Scientist: The target is a DNA-binding transcriptional regulator of the MarR family from Actinomycetes, possibly just one domain of it. The binder is an antibody Fv, numbered sequentially along each chain.

Target: MISFGPELVGRTEKTLGALLHRNLVDTGLDEREYVTLRVASTLTSTEDLSDAVFARAHFTEAAELVATLTERGLLSHGRLSPTGSALLDRILSRAAGQSAAIWSGLPDADVATTTRVLNTVLARADAVLSE

Starting design: VH: EVQLLESGGGLVQPGGSLRLSCAASGFTISNNAMSWVRQAPGKGLEWVSTISKSFGLTYDAESVKGRFTISRDNSKNTLYLQMNSLRAEDTAVYYCAKLDFDPDNPMGGDYFDPWGQGTLVTVSS VL: QSALTQPRSVSGSPGQSVTISCTGTRSDIGNYNYVSWYQQHPGKAPKVIIYDVSKRPSGVPDRFSGSKSGNTASLTISGLQAEDEADYYCSALGGERWLFGGGTKVTVL

Predicted starting complex, target first:
Amino acid sequence: MISFGPELVGRTEKTLGALLHRNLVDTGLDEREYVTLRVASTLTSTEDLSDAVFARAHFTEAAELVATLTERGLLSHGRLSPTGSALLDRILSRAAGQSAAIWSGLPDADVATTTRVLNTVLARADAVLSE
Amino acid sequence: EVQLLESGGGLVQPGGSLRLSCAASGFTISNNAMSWVRQAPGKGLEWVSTISKSFGLTYDAESVKGRFTISRDNSKNTLYLQMNSLRAEDTAVYYCAKLDFDPDNPMGGDYFDPWGQGTLVTVSS
Amino acid sequence: QSALTQPRSVSGSPGQSVTISCTGTRSDIGNYNYVSWYQQHPGKAPKVIIYDVSKRPSGVPDRFSGSKSGNTASLTISGLQAEDEADYYCSALGGERWLFGGGTKVTVL
Repeated sequence: MISFGPELVGRTEKTLGALLHRNLVDTGLDEREYVTLRVASTLTSTEDLSDAVFARAHFTEAAELVATLTERGLLSHGRLSPTGSALLDRILSRAAGQSAAIWSGLPDADVATTTRVLNTVLARADAVLSE
Repeated sequence: EVQLLESGGGLVQPGGSLRLSCAASGFTISNNAMSWVRQAPGKGLEWVSTISKSFGLTYDAESVKGRFTISRDNSKNTLYLQMNSLRAEDTAVYYCAKLDFDPDNPMGGDYFDPWGQGTLVTVSS
Repeated sequence: QSALTQPRSVSGSPGQSVTISCTGTRSDIGNYNYVSWYQQHPGKAPKVIIYDVSKRPSGVPDRFSGSKSGNTASLTISGLQAEDEADYYCSALGGERWLFGGGTKVTVL
């Protein structure tokens, strides 16, 4: 068993990323492009997409990704376009069975504790990055 | 079977308002992207508005933006089009349509299937 | 003006083939395989006959076929029959909106 810490978080992220890569086969998207579209799908009315992508995903090429996806018609005016929304829906549908197998049935108390702890770690890591 | 039934059309004066309804049966409306498409008498098809599946995002044709609002009521399995500030050029048969796709072709697009029978909106003095 | 260009009409005799073109831009048609085709008989709702450029829904006869080259999609009706007399519309998802062609009336002579 891997103890709680950077190794467990990193292996979890890389393993979930491998599944994502499989679900992106033949979509014309790579992982960074997919993540950019996912950020766009949750963007508040006051947020700038490039800023949110850099802040949440730490892609230094955030502005270039936004420009490329806009040129491909998947984004429009810094928001998810109808084409982009439809593509995300299809990818999420492909992943739905995997998502259920991975995330369902976790005890509510464990999910709540994990949420608090990971958000604390994230906030501290973000503060260190700003130094 | 999957069916769509529009209602709420009629005669209305310019500047007036009307709400169209589209009752769905054979599928759950919230699990699908849904659209309104209109056809002026003797003319072609024109896309009006779409509501997305997973994110509830709405998209409107430029000709109706700010005047028409697509929405859905999941408890009634019904799609709506609220039409305000109606103009003579809005006179058309309004079709409700479900957006479908081939799940085995993730690079494919959405297409309109099925369509309702349409409801006529006439905007006239 | 329609964003997708179709001929106003085409005609053929029973048993012949007719082809309907649908021309858009690179961002509307050329870059994507999202073209669909709809048949509409007078007084009826449209019905999808081709999607994803060339695929037929169940129940659509195989005499209907679709293709794309560059920025132009094509619908071909081979073995033309009287019931094929209808209006035909192409559609594409172009950037921010769904687009329709202006429609083509097919006449069976």

Where is the site?

Colleague: Mainly on the target's helical stretch from P82 to R94, with neighbouring helices and loops that include D26, S41, S76 and L80. Every structure and binding outcome here is a computational prediction, with nothing measured.

Scientist: Assume VL E96R is introduced. Is binding predicted to drop?

Colleague: Yes, sharply. The glutamate in CDR-L3 hydrogen-bonds to the target's S76 and H77, whereas with arginine the complex cannot be modelled reliably. A longer, positive side chain probably cannot stand in for that acceptor. We keep the starting design as the working design.

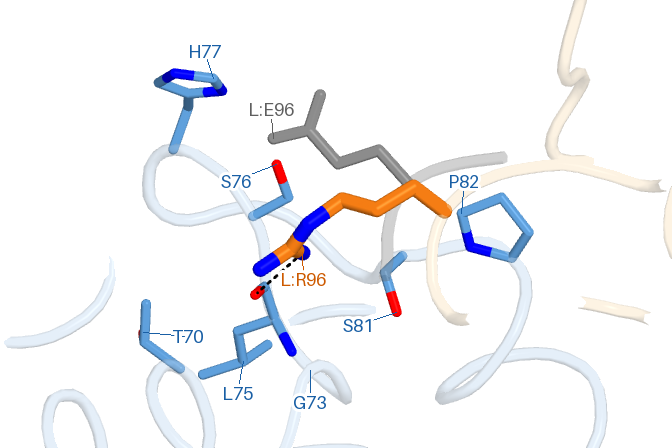
VL E96R near the target's S76 and H77, with the old side chain gray, the new one orange and target residues blue. Throughout, dashed lines are the polar contacts of just the one model drawn; the text counts only contacts that most of the models share.

Scientist: Characterise the effect of VH F55R.

Colleague: Very unfavourable: predicted binding suffers badly. This CDR-H2 phenylalanine lies against the target's S41, L88 and L92, and the arginine variant has no dependable docking arrangement. That leucine-rich patch presumably suits a greasy ring far more than a charge. Phenylalanine stays.

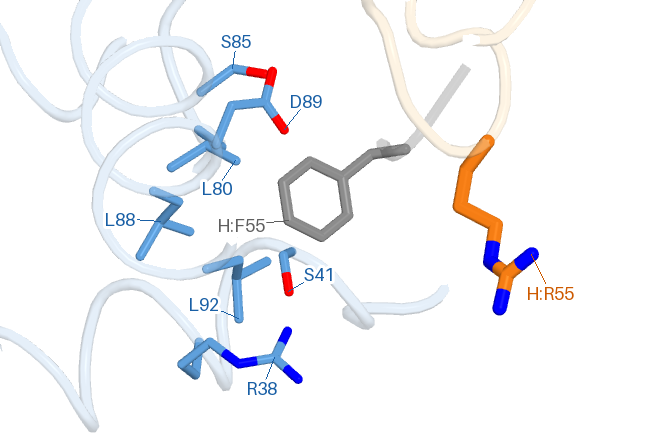
VH F55R, laid onto the earlier design's pose, near the target's S41, L88 and L92.

Scientist: Is VL G95T predicted to gain affinity?

Colleague: Yes, by a large margin. Glycine only grazes the target's S81, P82 and T83, while threonine rests against its G73. The backbone of VL G94 gains a hydrogen bond to the target's T83, VL Y32 meets T83 too, and VH F101 reaches S93, though VL E96 loses some packing with S76. The side chain may both fill space and steady CDR-L3. It joins the working design.

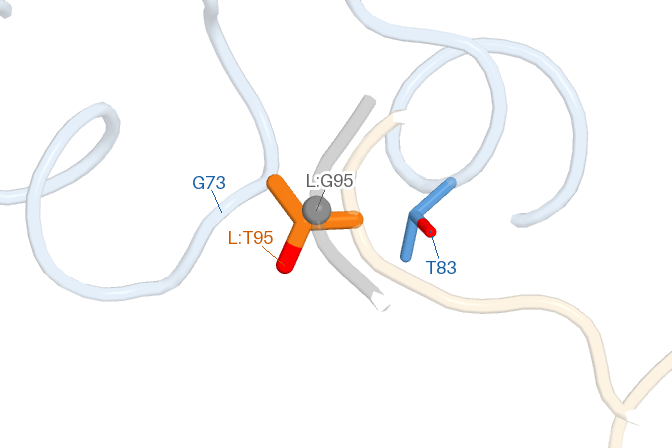
VL G95T with the target's G73 and T83.

Scientist: True or false: compared with the working design, VH K53A changes predicted binding very little.

Colleague: False; it improves. In CDR-H2, alanine keeps lysine's packing and backbone hydrogen bond with the target's D89 but gives up the hydrogen bond to S93. VH L57 gains contact with the target's S41, while VH P106 loses T27 and VL Y32 loses its bond to R72. Perhaps lysine costs more to hold in place than it returns. Alanine is carried forward.

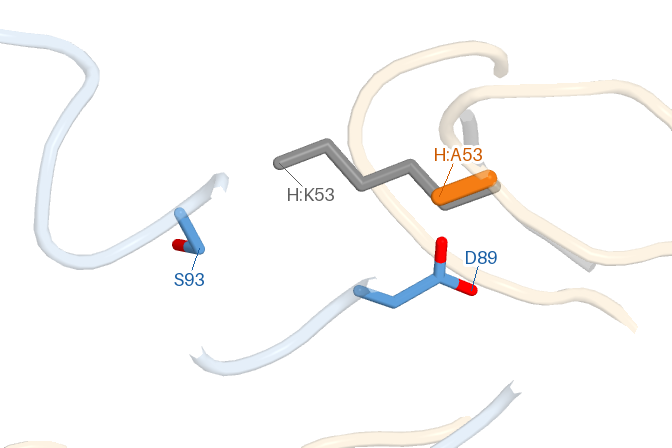
VH K53A beside the target's D89 and S93.

Scientist: Tell me what VH G109D does to affinity.

Colleague: It lowers it, in the prediction. Both residues merely brush the target's R90, so the added acid makes no salt bridge. VH P106 actually gains contacts with the target's T27 and R90, leaving the loss unexplained by contacts. CDR-H3 may need glycine's flexibility, and we keep it.

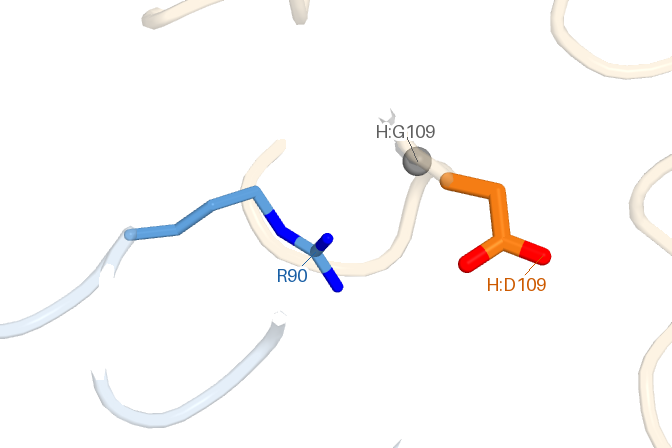
VH G109D near the target's R90.

Scientist: Suppose we introduce VL T95P. Is binding expected to drop?

Colleague: No, it is predicted to stay level. Proline meets the target's G73 just as threonine does, and VL Y32 and Y34 gain hydrogen bonds to the target's R72 backbone and R90 respectively. Compact bulk or a restrained backbone seems to matter more here than a hydroxyl. Threonine remains.

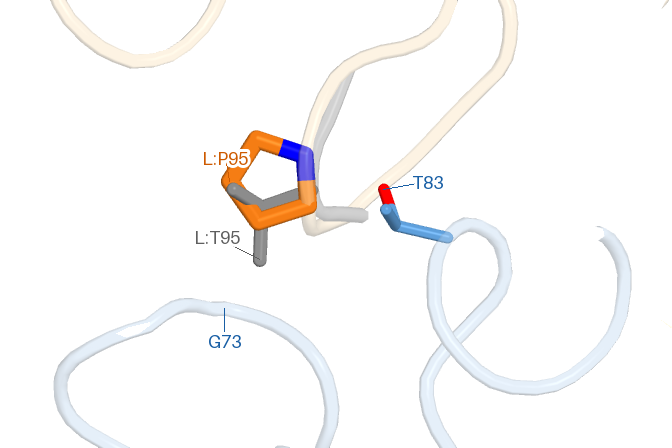
VL T95P with the target's G73 and T83.

Scientist: How would you characterise VH A33M?

Colleague: Favourable: modelled binding improves. The CDR-H1 alanine scarcely reaches the target's D89, whereas methionine lies along S85, A86 and D89. Its flexible, nonpolar side chain likely fills a gap over the small residues of this helix. The working design takes it.

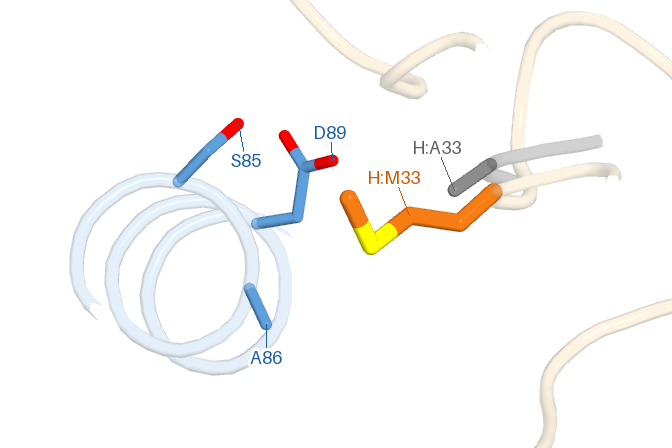
VH A33M against the target's S85, A86 and D89.

Scientist: Is VH P106L a gain-of-affinity mutation?

Colleague: No, predicted affinity is about the same. Proline in CDR-H3 touches the target's D26 and T27. Leucine adds R90, I91 and R94, with backbone hydrogen bonds to D26 and R90, and VH P103 and M107 gain backbone bonds too. Losing proline's rigidity may offset all that, so we stay with proline.

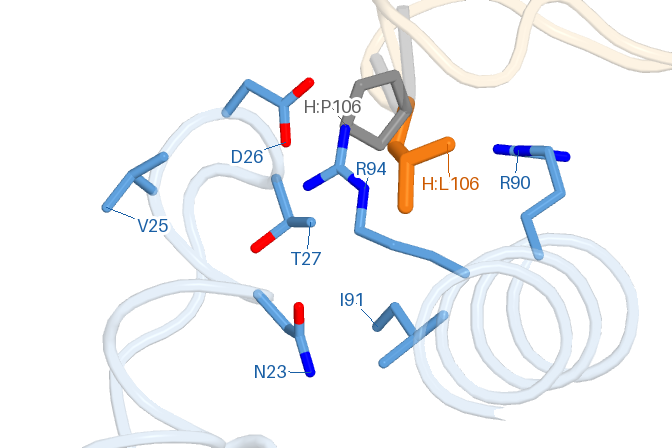
VH P106L among the target's D26, T27, R90, I91 and R94.

Scientist: True or false: VH L57F makes little difference to computed binding.

Colleague: False; it deteriorates. Either residue in this CDR-H2 position contacts the target's S41 and L80. With phenylalanine, VL Y34 gains a bond to the target's R90, but VH F55 loses touch with T42. The larger ring may displace its neighbour without reaching anything new. Leucine is retained.

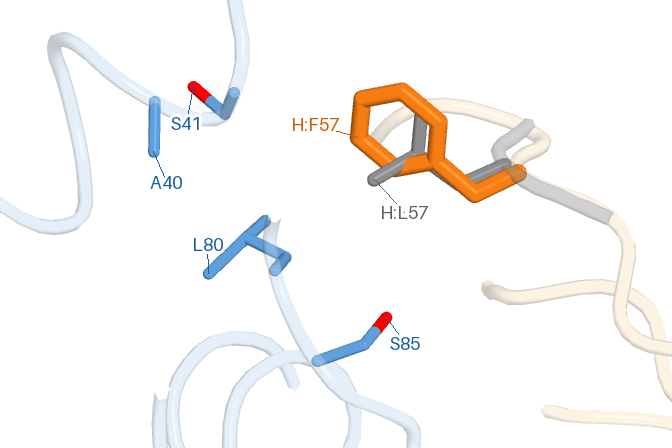
VH L57F beside the target's S41 and L80.

Scientist: What does VH F101Y do to affinity?

Colleague: It is predicted to lower it. The CDR-H3 phenylalanine sits against the target's R90 and S93. Tyrosine keeps R90 and hydrogen-bonds to S93, but VH M33 loses the target's S85 and VL L93 loses P82. Accommodating the hydroxyl may loosen packing elsewhere, and the mutation is left out.

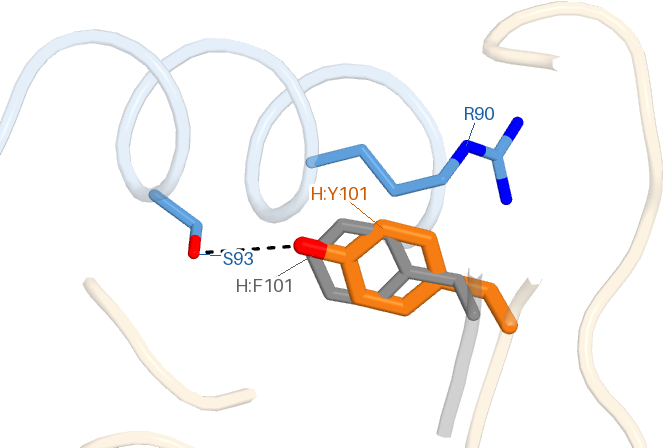
VH F101Y with the target's R90 and S93.

Scientist: Assume VH Y59R is made. Does predicted binding drop?

Colleague: Yes, steeply. The CDR-H2 tyrosine hydrogen-bonds to the backbone of the target's L80 and covers S81, P82 and S85. Arginine keeps only that bond and the P82 contact. VH M33, S54 and F55 also lose interactions with the target's S85, D89 and T42 respectively. The flat ring apparently supports this whole region, so it stays.

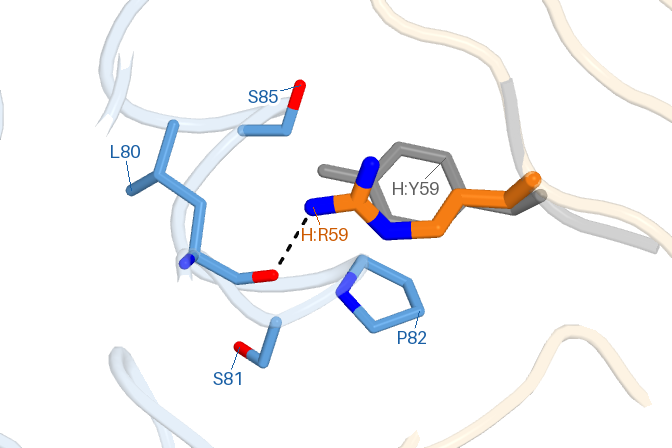
VH Y59R near the target's L80, S81, P82 and S85.

Scientist: Characterise VH A53K, which puts the lysine back.

Colleague: Unfavourable: computed binding suffers. Lysine keeps the contacts with the target's D89 and restores the bond to S93, and VL Y34 gains one to R90. Contacts alone don't explain the decline, but it matches the earlier preference for alanine, now with VH M33 present. Alanine holds its place.

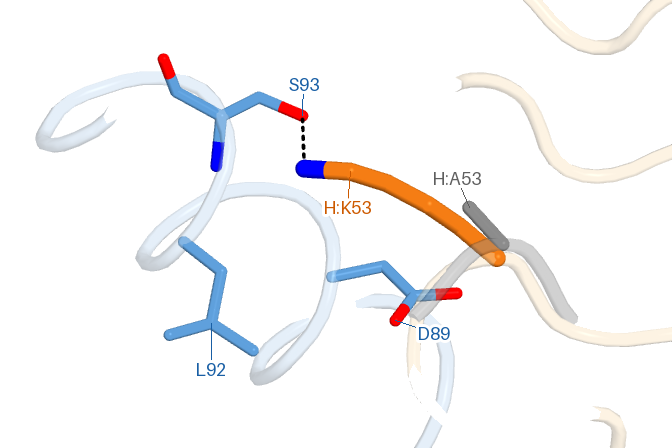
VH A53K near the target's D89, L92 and S93.

Scientist: Would VH S54Q gain affinity?

Colleague: No, modelled affinity is essentially unchanged. The CDR-H2 serine bonds to the target's D89 through both backbone and side chain. Glutamine keeps the backbone bond and trades the other for contact with L92, while VL Y34 again bonds to the target's R90. It looks like an even exchange, and we keep serine.

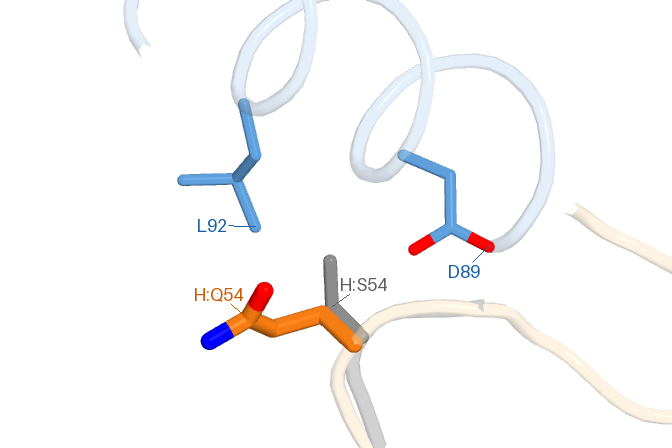
VH S54Q with the target's D89 and L92.

Scientist: True or false: VH S52Y leaves predicted binding much as it is.

Colleague: False; it deteriorates severely. This CDR-H2 serine makes only glancing contact with the target's S85 and D89, yet tyrosine yields no trustworthy model of the complex. There is probably no room for a ring, so light contact need not mean free space. Serine remains.

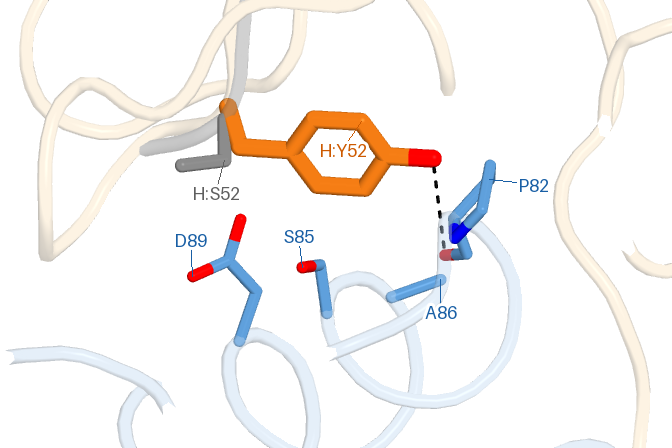
VH S52Y near the target's P82, S85, A86 and D89.

Scientist: Tell me how VL L93N affects affinity.

Colleague: The prediction is that it falls. Leucine in CDR-L3 nestles against the target's P82 and T83, whereas asparagine hardly reaches T83. VL Y34 picks up contact with T83, but that seemingly cannot replace leucine's nonpolar cover over the proline. We keep leucine.

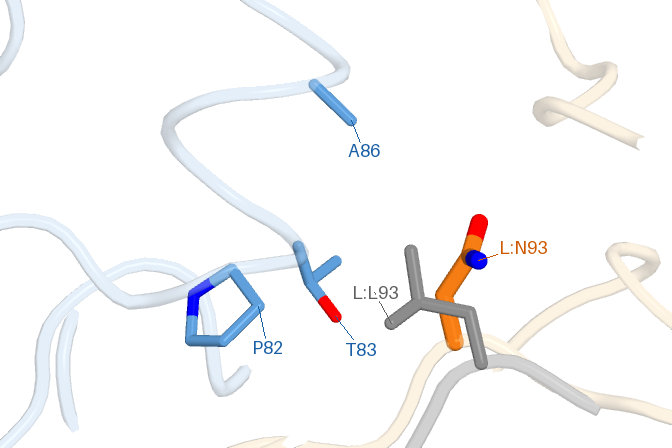
VL L93N beside the target's P82, T83 and A86.

Scientist: Which design comes out best overall?

Colleague: The one combining VL G95T, VH K53A and VH A33M. It is predicted to bind far better than the start, with a confidently modelled interface.

Final design: VH: EVQLLESGGGLVQPGGSLRLSCAASGFTISNNMMSWVRQAPGKGLEWVSTISASFGLTYDAESVKGRFTISRDNSKNTLYLQMNSLRAEDTAVYYCAKLDFDPDNPMGGDYFDPWGQGTLVTVSS VL: QSALTQPRSVSGSPGQSVTISCTGTRSDIGNYNYVSWYQQHPGKAPKVIIYDVSKRPSGVPDRFSGSKSGNTASLTISGLQAEDEADYYCSALGTERWLFGGGTKVTVL

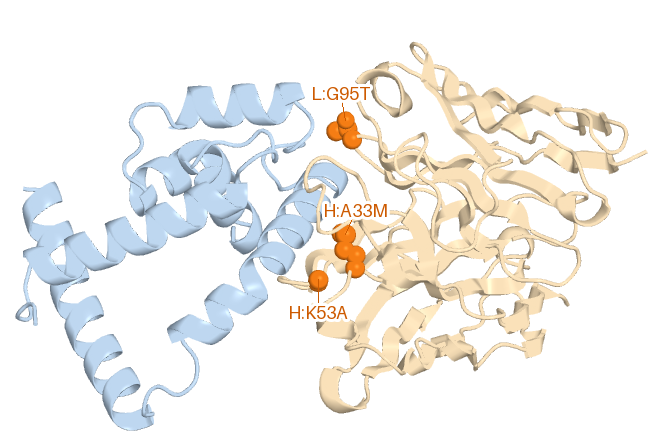
The whole final complex, with the target pale blue, the binder pale orange and side chains that differ from the start as orange spheres.

Scientist: So what does this target want from a binder?

Colleague: The predictions favour close, largely nonpolar packing around the target's P82 to R94 stretch. That means phenylalanine at VH 55 over L88 and L92, tyrosine at VH 59 and leucine at VL 93 over P82, and methionine at VH 33 along S85 and A86. Leucine suits VH 57, phenylalanine suits VH 101, and a compact threonine or proline at VL 95 reaches the target's G73.

For polar contacts, they favour glutamate at VL 96, bonded to the target's S76. The best model also holds the target's D89 with the backbone of VH 53 and 54, and its R90 with the VH G108 backbone and a VH D110 salt bridge, though that bridge is untested.

They favour small residues at VH 52, 53 and 109, while VH 54 and 106 allow some variation. Avoid arginine at VH 55, VH 59 and VL 96, a larger side chain like those tried at VH 57 and 101, and asparagine at VL 93. An extra hydrogen bond alone is no reason to expect tighter binding.